Side-chain changes in a nanobody against a Halomonas DUF4123 protein

The target was a DUF4123 domain-containing protein from Halomonas: MSSTWMMIDGKLNPQAMQSLYTQGMAEEVRPILLGTPYAPIAASGPLLARIGDDSQLHEHWRANESPALHAWCLNSSLPALSLVAHWRRRLLLQGPQGRRLWLRYADARVITRGLAHAVFPRGFWHATTSLQLAANQGACSLLPEPDWEEPSTPTMTPHFSLGEQQLALLSPLSRTQEMPT

The starting nanobody, numbered sequentially rather than by an antibody scheme, was: QVQLQESGGGLVQPGGSLRLSCAASGRTSDTFAMGWFRQAPGKGREFVASIDLYDGGTDYTDSVKGRFTISRDNAKNTMYLQMNNLKPEDTATYYCARLLDWYFQFSVEFYDHWGQGTQVTVSS

Predicted starting complex, target first:
Amino acid sequence: MSSTWMMIDGKLNPQAMQSLYTQGMAEEVRPILLGTPYAPIAASGPLLARIGDDSQLHEHWRANESPALHAWCLNSSLPALSLVAHWRRRLLLQGPQGRRLWLRYADARVITRGLAHAVFPRGFWHATTSLQLAANQGACSLLPEPDWEEPSTPTMTPHFSLGEQQLALLSPLSRTQEMPT
Amino acid sequence: QVQLQESGGGLVQPGGSLRLSCAASGRTSDTFAMGWFRQAPGKGREFVASIDLYDGGTDYTDSVKGRFTISRDNAKNTMYLQMNNLKPEDTATYYCARLLDWYFQFSVEFYDHWGQGTQVTVSS
């Protein structure tokens, strides 16, 4: 049986973690960074919220406002702990020259840019059957990758690589001017 | 709010070693990572090395891999850059910098606080 989850960026929504635990908001809340070395900043990281038909979170998402500003929804048949591990494996990427990078995948704008330019690596969407990037947009169905073998480790070491152009297309800073400031 | 102070620069012959220090003071509890950048005369600042303050993970630019080692002492709130086998092309002003809780550690635009710099000169 598939469940609907909302992915929320805690940096964009500073009060989201507190709001999500209030009655009527979500059926289950899974901060991705809890249980990792990054637990002290879990409230600023990606947050998964399982939502039902009457979740109040839908109203905020429809309005594109806190605690769901730029949030997006996905459907997955994974149990909650497996879903958390799945998204932990996608948080840190191997970038150009082997450098580690954090992907802001809880920001729907990042996902929108990545899908528009087909930049996500093979296996990235494993076990995700559909997604919806905004309440006023239709759902996007995702095709299975039957020969993909999902890593079984729960570690946050990079499992995916992106090249320099792919990272530029995903970055909210892809048009940033040169320093000096 | 955050203040960063570099030290340990100097004049050294090719093949020599130096250890740079970056002492951080003020509000540091929201710092995600620390980094070293360098700037040669007439050039922009370039990334040298970084260290993630949560899992200890490090990154280096290719030209310094195997020669430079970044480390930190949490108790002293100090970051270090051990520079071995120094070459004339390493001559630059070295800056330490603080990365906000933003996610791209190698790009200068993500660092919001900078030290004043320490000069490293590698010359015969």

All structures and effects described here came from a structural model, so they are plausible predictions that have not been checked by experiment.

1. The first mutant had serine in place of Tyr54, a CDR2 residue that lay against the target's Tyr38, Pro40 and Ile41. The change was expected to hurt binding. No reliable pose emerged, probably because serine was too small to cover that hydrophobic loop. The starting design remained the baseline.

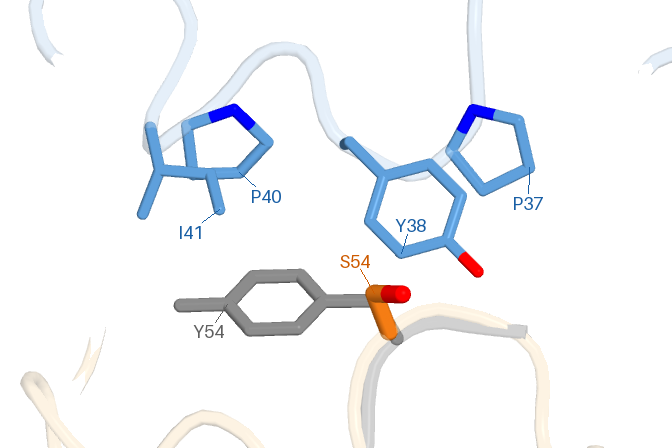
Serine in place of Tyr54, laid onto the earlier pose near target Pro37, Tyr38, Pro40 and Ile41, with the old side chain gray, the new one orange and target residues blue. In every panel, a dashed line is a polar contact in that particular model; the description keeps to bonds found in a majority of the models.

2. Glutamine went in place of Asp101 in CDR3, which only grazed the target's Lys11. This was expected to hurt. The model could not place the mutant with confidence, suggesting that the negative charge mattered more than the slight contact implied.

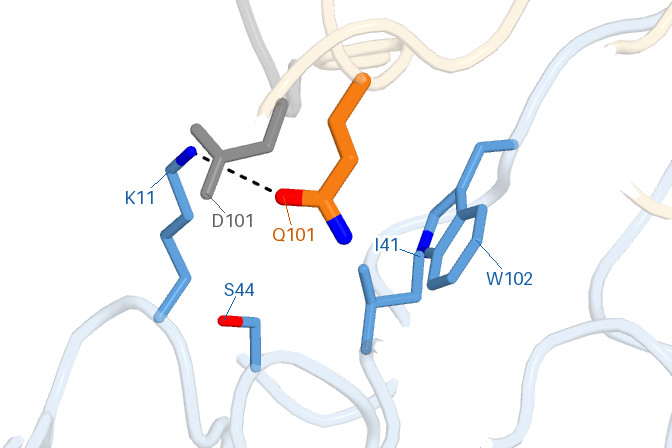
Glutamine in place of Asp101, with target Lys11, Ile41, Ser44 and Trp102.

3. This mutant carried proline in place of Asp52, a CDR2 residue that packed against and hydrogen-bonded to the target's Tyr38 and formed a salt bridge with its Arg100. The expected effect was harmful, and no dependable pose was found. Proline could supply neither polar interaction and may also have strained the loop.

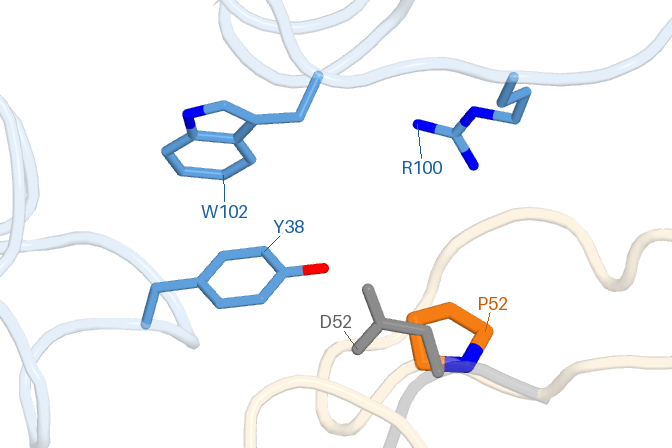
Proline in place of Asp52, with target Tyr38, Arg100 and Trp102.

4. Tyrosine was tried in place of Gly57 in CDR2, which had hardly reached the target's Arg100. It was expected to help a great deal, and the mutant became the baseline. The ring lay against Arg100, probably giving the arginine a broad surface that glycine could not offer. The pose also shifted: the binder's Asp59 gained a salt bridge to target Arg99, and its Trp102 reached target Leu33 and Ile41, while its Phe32 left Ile41.

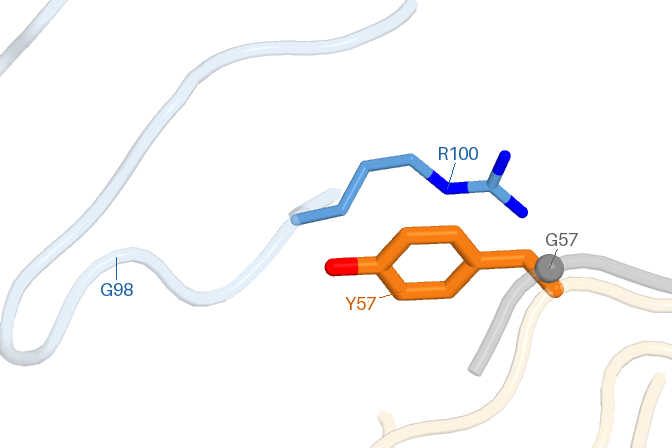
Tyrosine in place of Gly57, with target Gly98 and Arg100.

5. Glutamate went in place of Asp101, which now formed a salt bridge with the target's Arg104. Little difference was expected, so the baseline stayed. Glutamate kept the bridge and also rested on target Lys11. Taken with the earlier glutamine, this suggested that charge counted for more than length here.

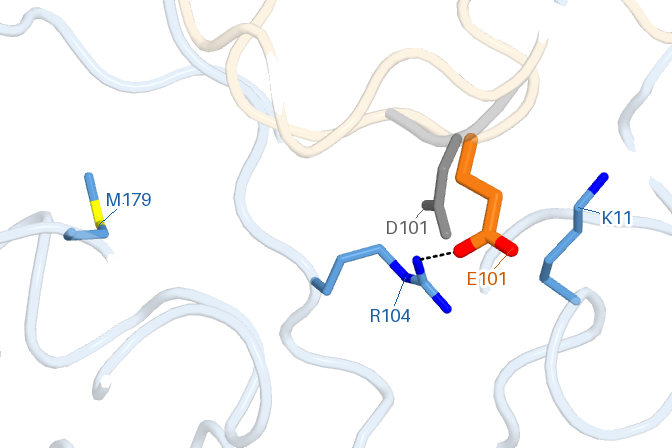
Glutamate in place of Asp101, with target Lys11, Arg104 and Met179.

6. Next came glutamine in place of Asp55 in CDR2, which touched the target's Pro37, hydrogen-bonded to Tyr38 and paired with Arg100. The change was expected to hurt and was dropped. Glutamine kept the Pro37 and Tyr38 contacts and bonded to the backbone of target Met156, but the pose moved and both this position and binder Asp52 lost their salt bridges to Arg100. The new hydrogen bond apparently could not compensate.

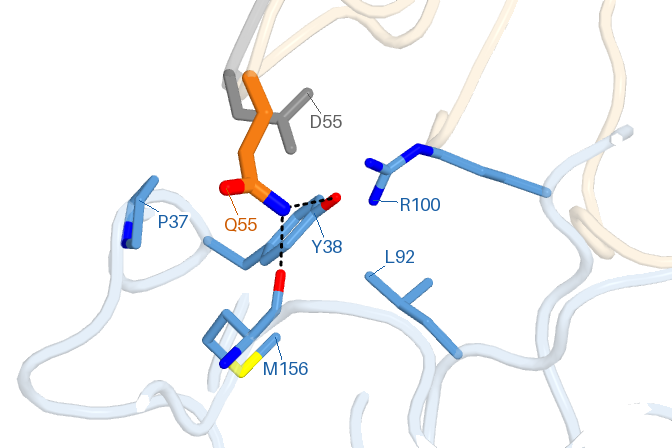
Glutamine in place of Asp55, with target Pro37, Tyr38, Leu92, Arg100 and Met156.

7. Proline was put in place of Tyr111, a CDR3 residue with no lasting target contact. Binding was expected to suffer. Proline made no steady contact either, yet the binder's Phe104 found new hydrophobic partners while its Asp59 and Phe106 lost interactions with target Arg99, and its Tyr103 left target Arg104. The effect was probably indirect, through the shape of CDR3.

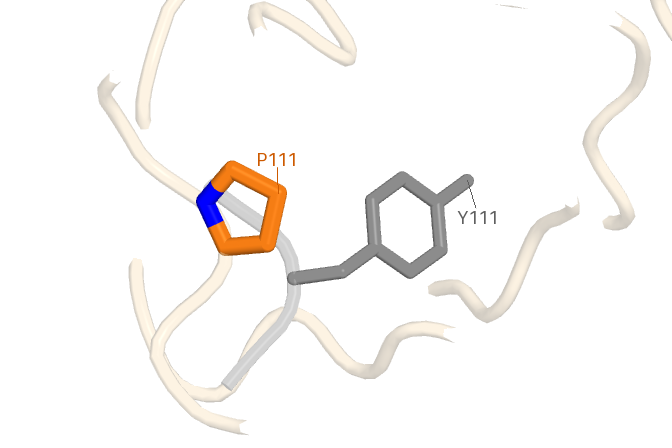
Proline in place of Tyr111, with no target residue near enough to draw.

8. This mutant had arginine in place of Phe104 in CDR3, which rested on the target's Leu101 and Ser171. It was expected to hurt. Arginine only brushed target Ser171 and Pro172, the pose shifted, and the binder's Asp59 lost its salt bridge. A long, positive side chain may have fitted poorly on a partly hydrophobic surface already rich in arginines.

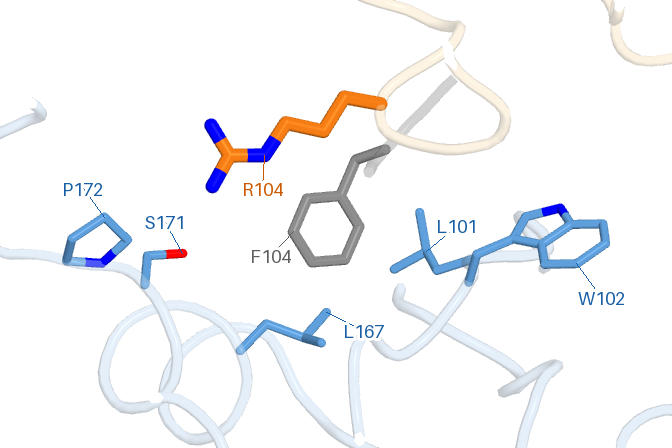
Arginine in place of Phe104, with target Leu101, Trp102, Leu167, Ser171 and Pro172.

9. Alanine went in place of Asp52, still the partner of the target's Tyr38 and Arg100. The expectation was weaker binding, and the baseline held. Alanine scarcely reached either residue. Since it lacked proline's backbone restrictions, the missing carboxylate was the simplest explanation for both results at this position.

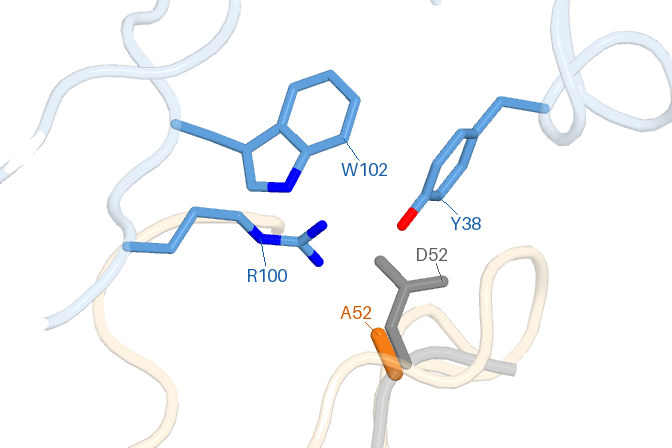
Alanine in place of Asp52, with target Tyr38, Arg100 and Trp102.

10. Two changes came together: serine in place of Tyr54, which covered the target's Tyr38, Pro40 and Ile41, and tyrosine in place of Phe110 in CDR3, which touched its Pro172. The pair was expected to hurt badly. In a shifted pose, Ser54 retained only Tyr38, and Tyr110 lay against target Arg175. Serine had already been unfavorable alone in the starting design, making it a likely contributor, but the tyrosine's share was unknown.

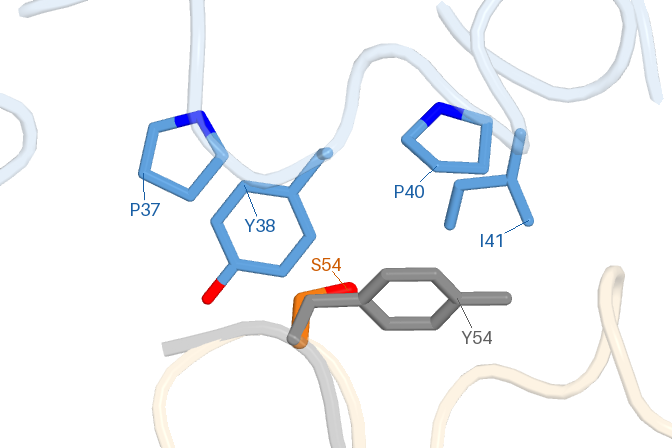
Serine in place of Tyr54, with target Pro37, Tyr38, Pro40 and Ile41.

11. In CDR3, phenylalanine went in place of Tyr103, which lay on the target's Arg104 and Pro172, and aspartate in place of Glu109, whose backbone bonded to its Arg175. Together they were expected to leave binding much as it was, and neither was kept. Phe103 packed against target Trp102, Leu103, Ser171 and Pro172, while Asp109 merely skimmed target Glu178. The tyrosine hydroxyl seemed dispensable, although the two effects could have offset each other.

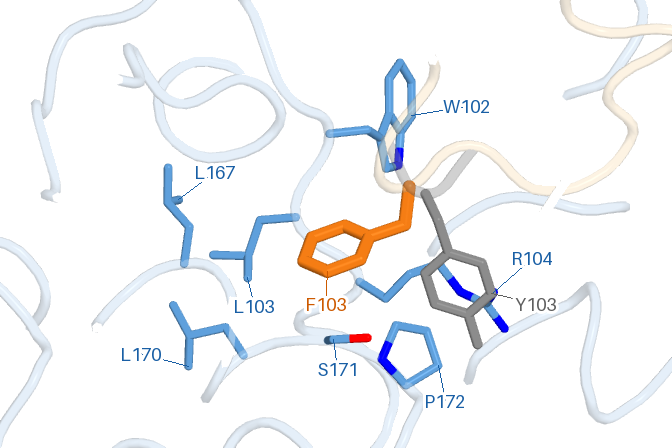
Phenylalanine in place of Tyr103, with target Trp102, Leu103, Arg104, Leu167, Leu170, Ser171 and Pro172.

12. Another CDR3 mutant combined glutamate in place of Leu100, which grazed the target's Lys11, with leucine in place of Phe104, which sat on its Leu101 and Ser171. No real gain or loss was expected, and the baseline stayed. Glu100 formed no salt bridge with Lys11, and Leu104 only lightly touched the old partners, hinting that close packing at 104 was not essential.

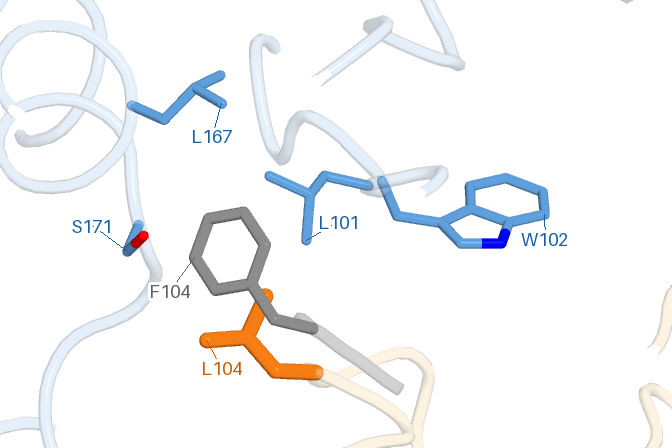
Leucine in place of Phe104, with target Leu101, Trp102, Leu167 and Ser171.

13. Glutamate was tried in place of Asp55, which contacted the target's Pro37, Tyr38 and Arg100. This was expected to hurt severely, and the model gave no trustworthy pose. Glutamate preserved the charge but, like glutamine, was one carbon longer, so the site probably depended on aspartate's short reach.

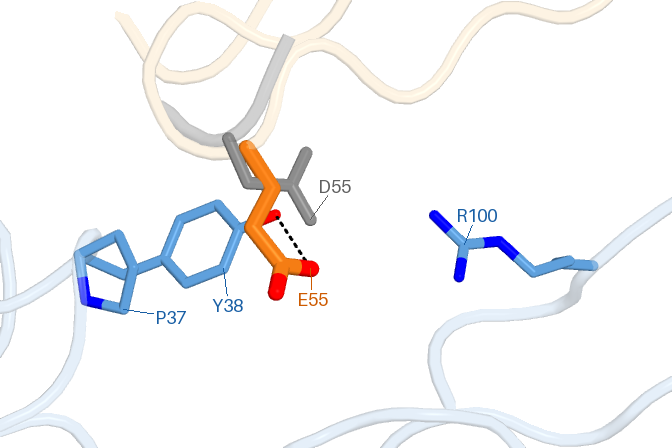
Glutamate in place of Asp55, with target Pro37, Tyr38 and Arg100.

14. Proline went in place of the binder's Trp102 in CDR3, which spread across the target's Leu33, Ile41, Ser44, Gly45, Trp102 and Arg104. The change was expected to help and was carried into the baseline. Proline touched only the target's Trp102. As the pose shifted, binder Lys65 bonded to the backbone of target Gln97 and binder Phe104 met target Pro172, while binder Asp59 let go of target Arg99 and binder Asp55 left target Pro37. These contacts did not explain the gain, though proline may have steadied the loop in a useful shape.

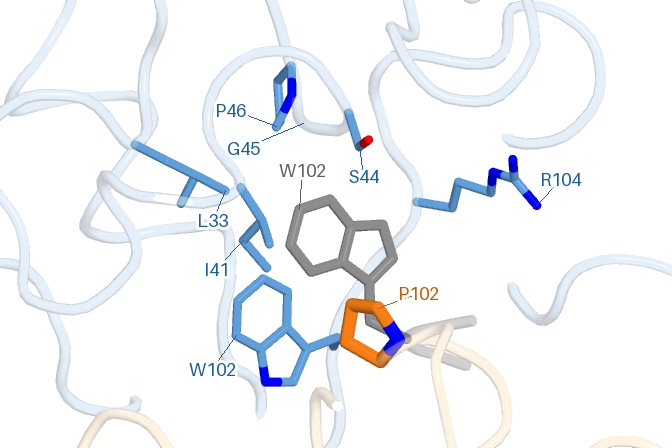
Proline in place of binder Trp102, with target Leu33, Ile41, Ser44, Gly45, Pro46, Trp102 and Arg104.

15. This mutant had asparagine in place of Phe104, now resting on the target's Pro172. Its expected effect was neutral, and it was not kept. Asparagine lay against target Leu101, and binder Asp101 paired with target Lys11, while binder Tyr103 lost some packing. Position 104 apparently tolerated smaller, uncharged residues better than it had tolerated arginine.

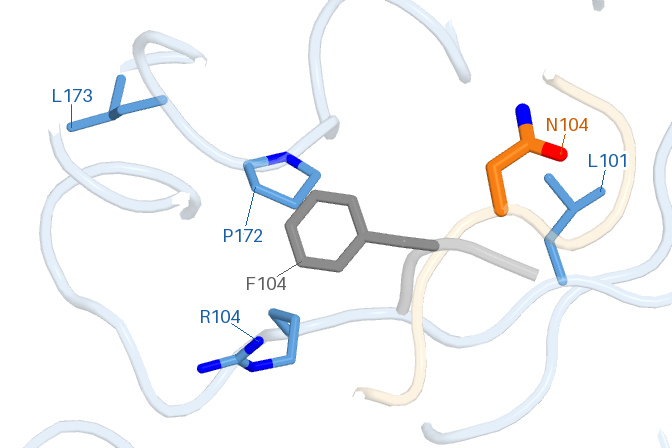
Asparagine in place of Phe104, with target Leu101, Arg104, Pro172 and Leu173.

16. Tryptophan went in place of Tyr54, which by now touched the target's Pro37, Tyr38, Pro40 and Ile41. It was expected to hurt. The larger ring kept all but Pro37, which binder Asp55 picked up, so the contacts offered little explanation. With serine also unfavorable, tyrosine's size and shape may simply have suited this loop best.

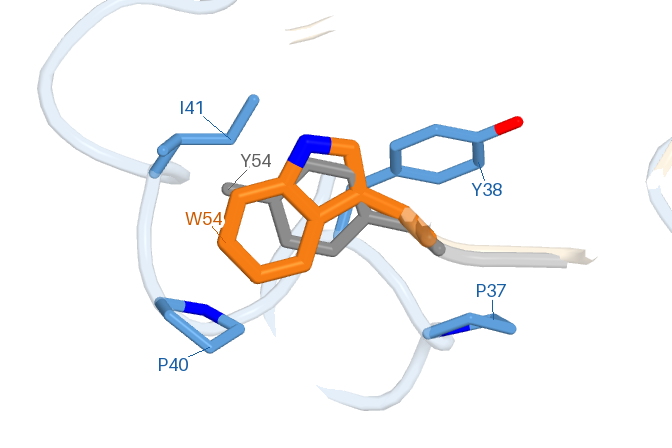
Tryptophan in place of Tyr54, with target Pro37, Tyr38, Pro40 and Ile41.

17. Isoleucine was put in place of Tyr103, which spanned the target's Trp102, Leu103, Arg104 and Pro172. Weaker binding was expected, and the baseline stood. Isoleucine held only Pro172. Given phenylalanine's earlier showing, a flat ring was probably needed to reach both the target's strand and the neighboring loop.

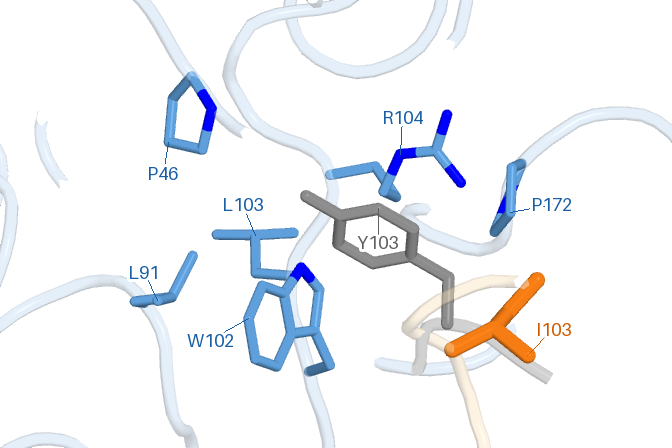
Isoleucine in place of Tyr103, with target Pro46, Leu91, Trp102, Leu103, Arg104 and Pro172.

18. This mutant paired tyrosine in place of Phe32 in CDR1, which packed on the target's Tyr38 and Trp102, with tryptophan in place of Ser107 in CDR3, which had no steady contact. The combination was expected to help, and both changes were kept. Tyr32 preserved the packing and added hydrogen bonds to target Arg100 and Trp102, while Trp107 bonded to target Gln177 and lay on Met179. Binder Asp59 regained its salt bridge to target Arg99, although binder Lys65 lost its bond. Either new side chain could plausibly have contributed, and neither was tried alone.

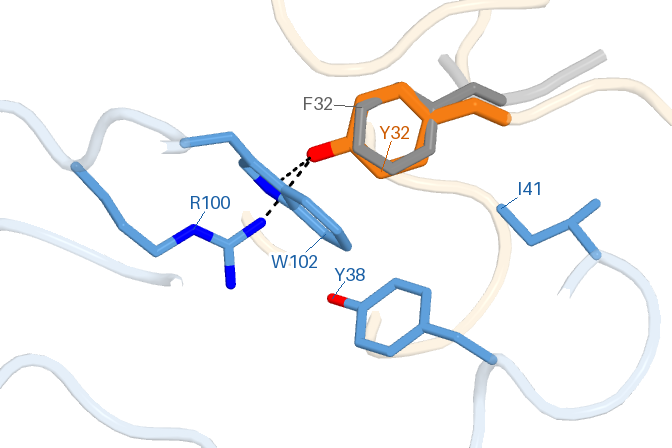
Tyrosine in place of Phe32, with target Tyr38, Ile41, Arg100 and Trp102.

That mutant was the best design overall, carrying Tyr32, Tyr57, Pro102 and Trp107. Its interface was modelled with confidence, and it was expected to bind far better than the starting nanobody.

Its sequence was: QVQLQESGGGLVQPGGSLRLSCAASGRTSDTYAMGWFRQAPGKGREFVASIDLYDGYTDYTDSVKGRFTISRDNAKNTMYLQMNNLKPEDTATYYCARLLDPYFQFWVEFYDHWGQGTQVTVSS

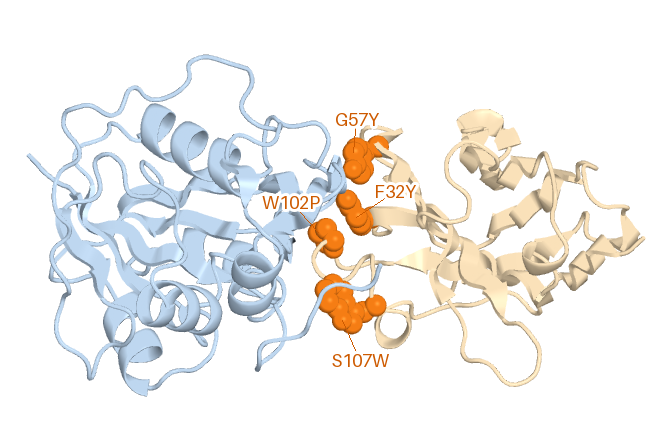
The final complex, with the target pale blue, the binder pale orange and the side chains that differ from the start shown as orange spheres.

For this target, the predictions favored a binder built around the strand containing Arg99 and Arg100 and the loop containing Tyr38. Aspartates at binder positions 52 and 55 engaged both Tyr38 and Arg100, and binder Asp59 paired with Arg99. Tyrosine was preferred at 54, covering the target's Pro37, Tyr38, Pro40 and Ile41, and at 57, where its packing on Arg100 accompanied the largest expected gain.

In CDR3, the predictions favored an acidic residue at 101, proline over tryptophan at 102, and an aromatic ring at 103. The binder's Phe106 also packed on target Arg99, Leu101, Met179 and Pro180, but was never varied. Tyrosine at 32 and tryptophan at 107, both able to combine packing with hydrogen bonding, were supported only as a pair.

The changes to avoid, on these predictions, were removing the charge at binder positions 52 or 101, lengthening Asp55 even with its charge intact, swapping Tyr54 for serine or tryptophan, and placing isoleucine at 103, arginine at the otherwise tolerant 104, or proline at 111.